# A nanobody against a DUF2750 protein: hydrophobic contacts among charges

The site on this DUF2750 domain-containing protein from Massilia sp. Root335 mixes hydrophobic side chains with acidic and basic ones across helices and loops. A binder has to cover the nonpolar surface while compensating any charged group that it takes out of water. All structures and effects on binding here come from a prediction model's assessment of the interface, not from measurement.

Target sequence: MIDTEQVKAVVRLPAPQRYEYFVKRVAATGTVWGLYRNGWALAKKDDGTLVFAMWPDREFARLCAEFEWDGYEPHAFALDELLGELLPQLQQDGLVPGIFRTPGSKGVMPTPGLLRVDLEDELRSLDA

Starting nanobody: QVQLQESGGGLVQAGGSLRLSCAASEHTDSISVMGWFRQAPGKEREFVAAIFLDIDLDYYADSVKGRFTISRDNAKRTQYLQMSSLKPEDTAVYYCAAVGRKLTVSGLNSKRYWGQGTQVTVSS

Computed backbone of the complex, before any changes:
């Protein structure tokens, strides 16, 4: 169970380390978090590409919803759904995943394929 | 209802300092988040800093980290944004914000409050 001191420490990490944290925690828990209100929360890159925001735990998504995305609530979905359904759909539709953004810092935005590889690699290491 | 009033904006030279204040009206809400946003002309409003009171977290946007400090004085119902090492790109209208929660017979209700804004202009 994540405690307050861990939340405070992790949220302050630079984006590359938040990405590593996301991969490890999501592989361990099998759970991914988004923000939902009649549809999932999206961000936009400067070039107009839509970004599907996702987080490794409820608390990190909640912090982003306090002022931005008013009325959105943290909703969980399964890692199997991310890998089997969401990532292929993002690839097809020209969207990218946005990993563990914070109110003041954008997250890493990998391709759907790279995110799949990183998550699958972490899952294999947990089986070892 | 909480009313927020900003003060302390103005014109300052690059490298200078300025302290913004935000006073809250008398209220019964349990304030859970206090923060500051800013909006430059032609741009979207962006996050600057906040205190998440439930977990005692003060957090800053990357663009201001190390230069700005958020704080509060509970006795005066006032929060502050101390701005140092100001740059021309810090020029914006700064908005005070808060999230208040109040338990009612229907449950815990939250509401977001915004001030009217105070102009900060940093000349080079």

Numbering runs sequentially along each chain, not by an antibody scheme. Each mutant is compared with the baseline, the best design so far.

## Around the target's L63, E66 and F67

The first mutation, F52W, enlarges a binder CDR2 ring that rests against the target's L63 and E66. It is predicted to be harmless, with no gain, and is not kept. Tryptophan retains L63, hydrogen-bonds to its backbone and reaches P103, but leaves E66, so gains and losses may cancel.

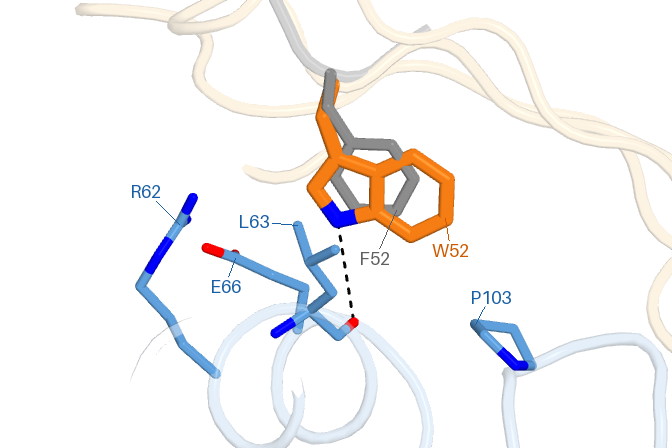
F52W near target R62, L63, E66 and P103, with the old side chain gray, the new one orange and target residues blue. Here and below, any dashes link polar atoms that lie close in one sampled model; a bond that most other predictions lack is treated as absent in the text.

V33A trims a CDR1 side chain touching the target's E66 and F67. This mutant is predicted to bind better and becomes the baseline. Alanine keeps both contacts, while binder S32 gains a hydrogen bond to E66, F37 meets E68 and A50 meets F67. The smaller residue probably lets the surfaces settle closer.

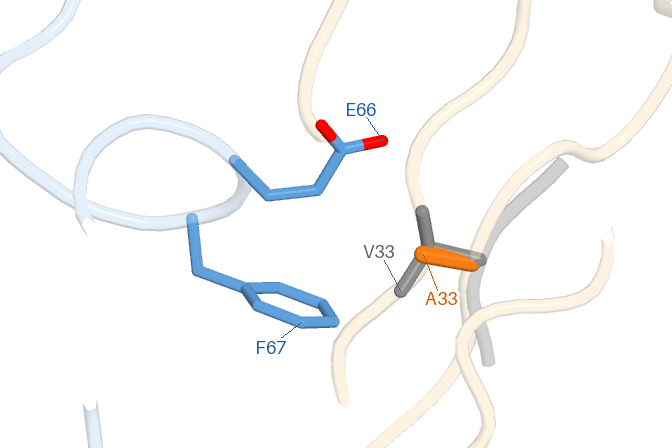
V33A beside target E66 and F67.

Next come S32N, D56N and R112L together. Binder S32 hydrogen-bonds to target E66, and the D56 backbone to K8. R112, in CDR3, bonds to the backbone of target A65, E66 and F67, lies against F67 and forms a salt bridge with D70. The modelled interface deteriorates. Both asparagines preserve the existing bonds, whereas leucine offers only nonpolar contact with F67 and D70. That makes R112L a suspect, though this mutant cannot isolate it.

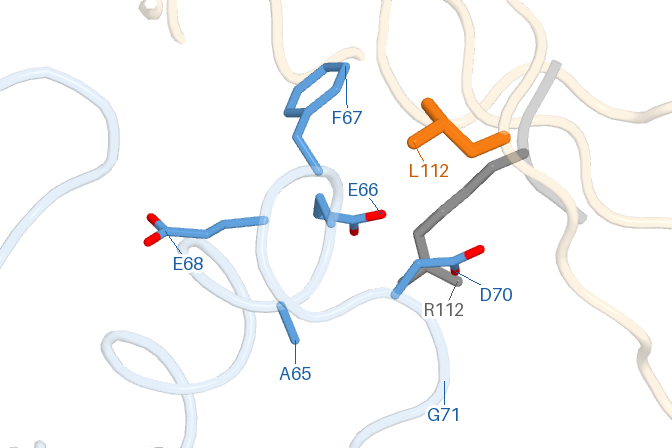
R112L with target A65, E66, F67 and D70.

Another mutant combines A50I, D54E and A97Y. Both binder alanines touch the target's F67, and D54 pairs with R62 while lying near the acidic E59. Binding is predicted to be far worse, and the model cannot place the nanobody reliably. Two larger side chains may crowd F67, but there are no dependable contacts to confirm this or to clear D54E.

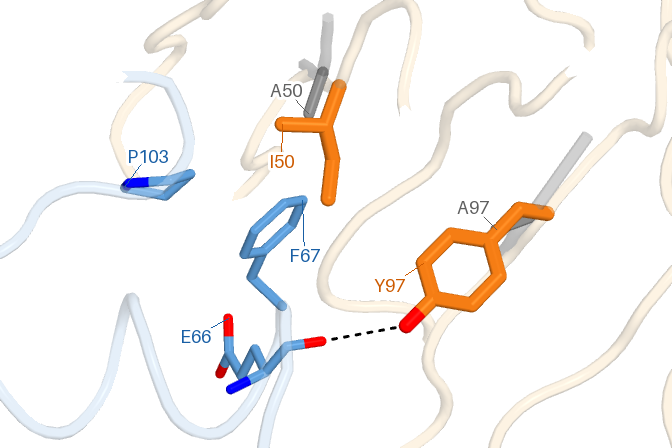
A97Y and A50I near target E66, F67 and P103.

R112L alone changes the arginine that bonds to the target's A65–F67 backbone and D70. It is expected to hurt. Leucine touches only F67, and binder F37 and Y59 each lose a contact too. Exposed backbone carbonyls and a carboxylate favor a positive hydrogen-bond donor, which probably explains why a hydrocarbon falls short in this baseline.

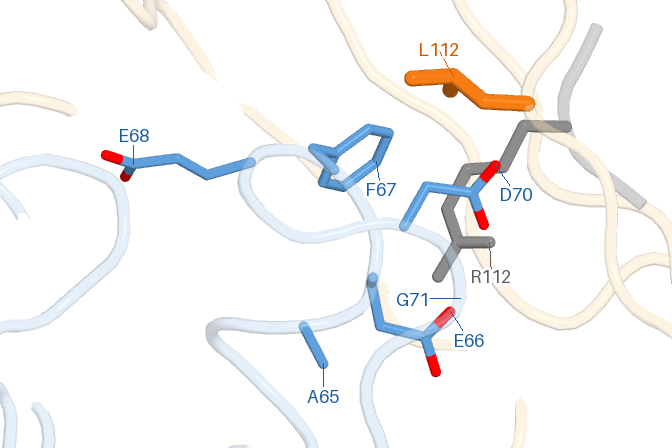
R112L alone, facing target A65, E66, F67 and D70.

F52S replaces the binder ring, which now spans target L63, E66 and F67, with a small polar group. The modelled interface deteriorates sharply. Serine hydrogen-bonds to E66, and binder L57 and Y59 pick up contact with L63, but S32 and A33 both lose E66. The new contacts apparently cannot replace the ring's broad nonpolar cover.

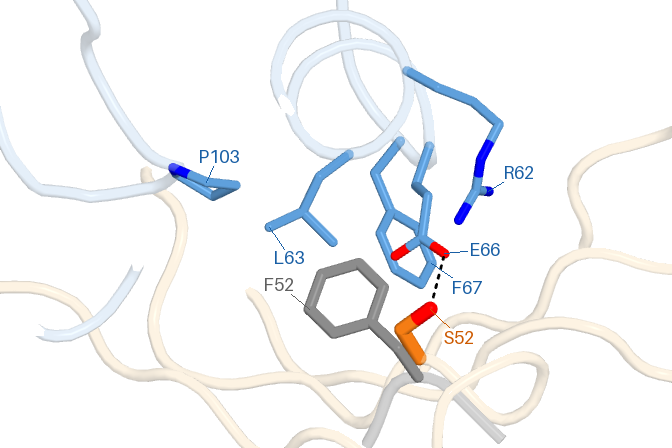
F52S near target L63, E66 and F67.

## The flanks: target R12 and the acidic rim

D58T alters a CDR2 residue whose backbone hydrogen-bonds to the target's R12. Predicted binding hardly changes, and the baseline stands. Threonine makes the same bond, as one would expect of a main-chain interaction.

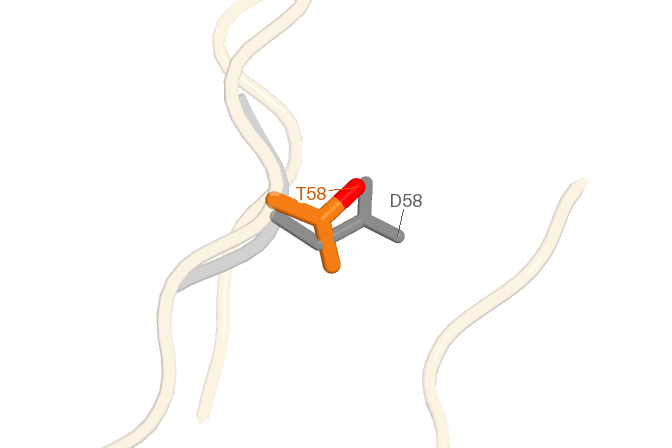
D58T, with no target residue close enough to be drawn.

M34V, N109E and S110K arrive together. Binder M34 only grazes target F67, and the two CDR3 residues have no persistent partner on the target. The modelled interface improves, and all three mutations enter the baseline. V34 still just brushes F67 and E109 remains unengaged, but K110 hydrogen-bonds to the backbone of target A65. An extra cation beside an acidic stretch is a plausible cause, although none of the three is tested alone.

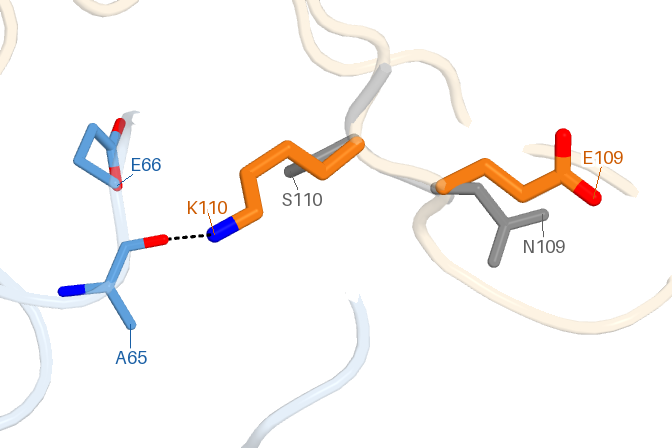
S110K and N109E near target A65 and E66.

R112L is now made in this baseline, where the arginine still engages the target's A65–F67 backbone and D70. This time it is predicted to be harmless, though no better, and R112 stays. Leucine again touches only F67, but binder K110 gains a bond to the E66 backbone and a salt bridge with D70. The lysine seems to take over, suggesting that this rim needs a cation that either position can supply.

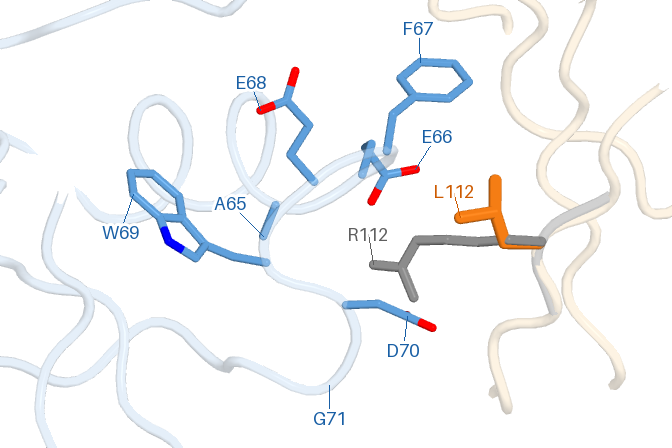
R112L with target A65, E66, F67 and D70 nearby.

D58Y puts an aromatic ring on the binder residue whose backbone bonds to target R12. It is expected neither to help nor to hurt, and is left out. The bond persists and the ring adds no contact. With aspartate, threonine and tyrosine comparable, the side chain appears to matter little.

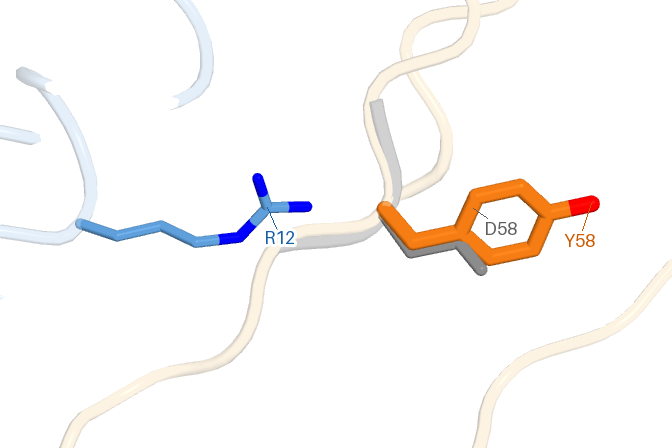
D58Y beside target R12.

## The CDR2 face and the CDR3 loop

F52D introduces a charge where the binder's ring covers target L63, E66 and F67. The mutant is predicted to bind worse. Aspartate still touches L63 and E66 and forms a salt bridge with R62, but binder D54 loses its own bridge to that arginine. One ion pair thus replaces another, and the likely costs are a smaller nonpolar surface and repulsion from E66.

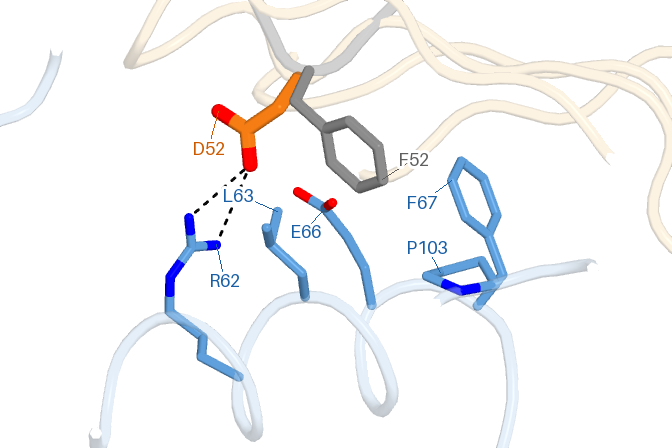
F52D among target R62, L63, E66 and F67.

L57H changes a binder leucine lying against K8 and V11 on the target's N-terminal helix. It is predicted to be very harmful. Histidine touches V11 and R12 instead, while binder I55 loses T4 and D56 loses its backbone bond to K8. A flat, polar ring probably fits poorly against valine and the lysine's hydrocarbon stem, unsettling this part of CDR2.

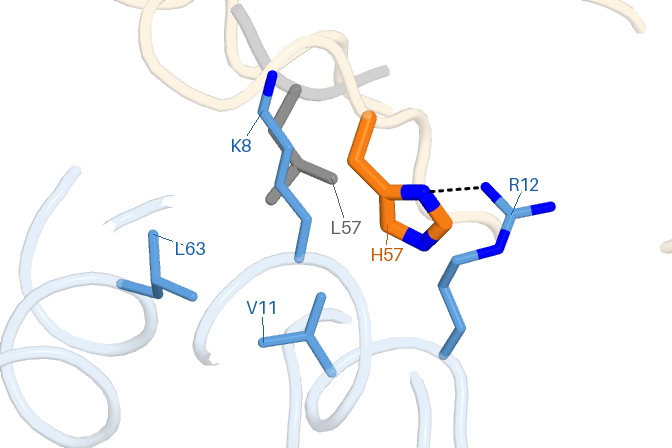
L57H beside target K8, V11 and R12.

L103K, in the binder's CDR3, replaces a leucine that makes no lasting contact with the target. The mutation is expected to help and is carried forward. Lysine finds no regular partner either, so the contacts do not explain the gain.

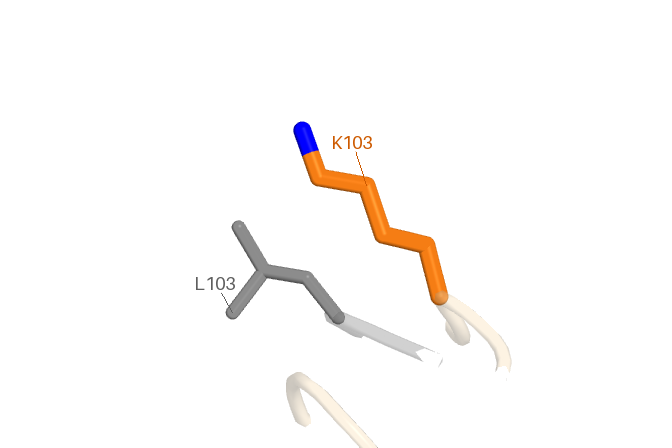
L103K, with no target residue within drawing range.

A50M, F52L and Y59L are introduced together. Binder A50 touches target F67, and F52 covers L63, E66 and F67. Y59 lies across V11, R12, T102 and P103, hydrogen-bonding to T102 and the V11 backbone. Predicted binding is worse. Methionine extends to E66 and P103, but L52 misses F67, and L59 keeps only V11 and P103, with neither hydrogen bond. Losing two rings may outweigh the methionine's reach, though the effects cannot be separated.

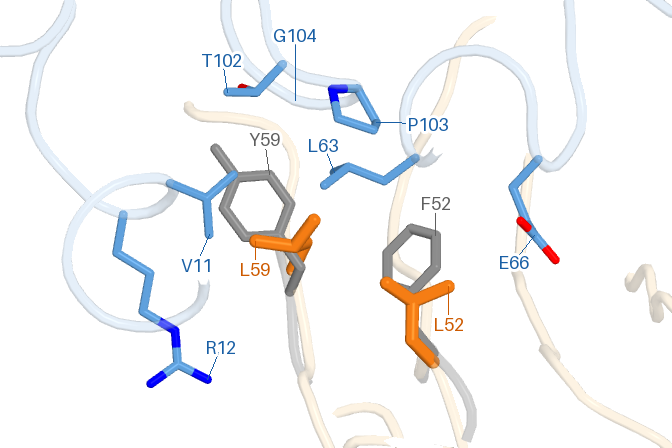
Y59L and F52L with target V11, R12, L63, E66, T102 and P103.

In the mutant carrying A33M, F52Y and D56E, the affected binder contacts are A33 with target E66 and F67, F52 with L63, E66 and F67, and the D56 backbone with K8. The combination is expected to hurt. M33 and E56 preserve their contacts, and Y52 bonds to the L63 backbone but leaves F67. The contacts that binder S32, F37 and A50 gained with V33A all disappear, which hints at renewed crowding at position 33 without proving it.

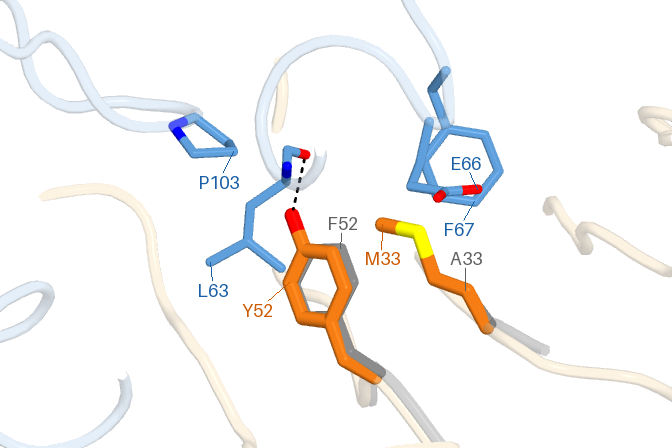
F52Y and A33M near target L63, E66 and F67.

V34M, D54N and Y59W alter, respectively, the binder's glancing contact with target F67, its salt bridge with R62, and the tyrosine bonded to V11 and T102. The modelled interface deteriorates. M34 still only skims F67, and N54 has no regular partner. W59 covers the same residues as tyrosine but trades both hydrogen bonds for one to the P103 backbone. Binder L57 also loses V11, and D58 loses R12. Either the missing ion pair or the bulkier ring could be responsible.

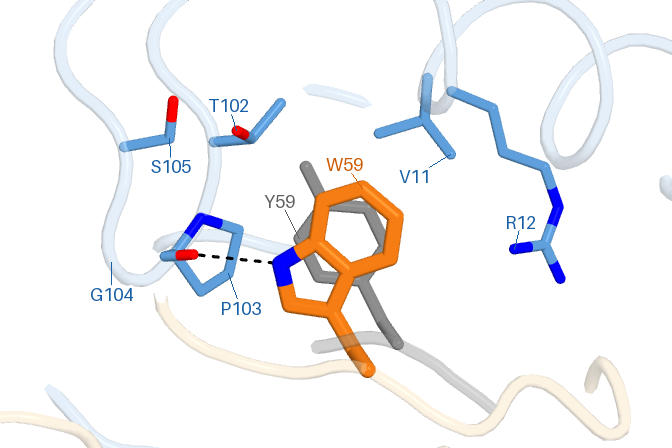
Y59W among target V11, R12, T102 and P103.

## The whole interface

The best design carries V33A, M34V, L103K, N109E and S110K, and is predicted to bind far better than the starting nanobody. In its confidently modelled complex, binder K110 also forms a salt bridge with target E66.

Final nanobody: QVQLQESGGGLVQAGGSLRLSCAASEHTDSISAVGWFRQAPGKEREFVAAIFLDIDLDYYADSVKGRFTISRDNAKRTQYLQMSSLKPEDTAVYYCAAVGRKKTVSGLEKKRYWGQGTQVTVSS

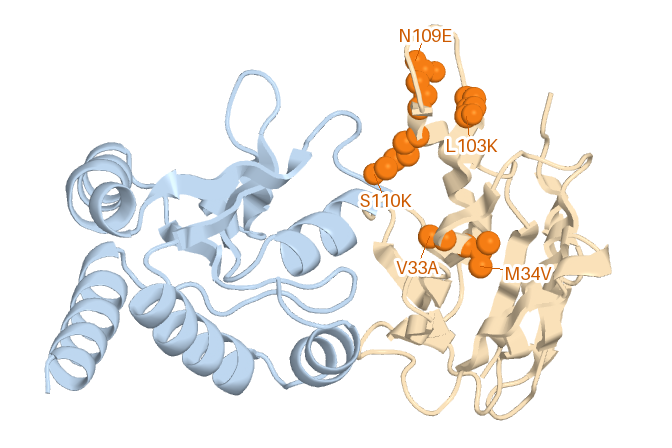
The final complex, with the target pale blue, the binder pale orange and side chains that differ from the start as orange spheres.

The predictions favor a close nonpolar fit around the target's F67, formed by binder A33, F37, A50, F52, A97 and V99. Alanine is preferred to valine at 33. Position 52 suits phenylalanine or tryptophan over target L63, and 57 suits leucine against K8 and V11. The acidic rim at E66 and D70 is met by binder R101, K110 and R112, and seems to need a cation at 110 or 112. Lysine is also favored at 103, for reasons the contacts do not show.

Binder Y59, bridging target V11 and T102, and D54, paired with R62, appear worth keeping, although they are changed only in combinations. Framework F47 and D62 meet the target's P103–S105 loop but go untested, while position 58 tolerates varied side chains. The predictions argue against serine or aspartate at 52, histidine at 57, removing R112 without another cation to replace it and, more tentatively, added bulk at 33, 50 and 97.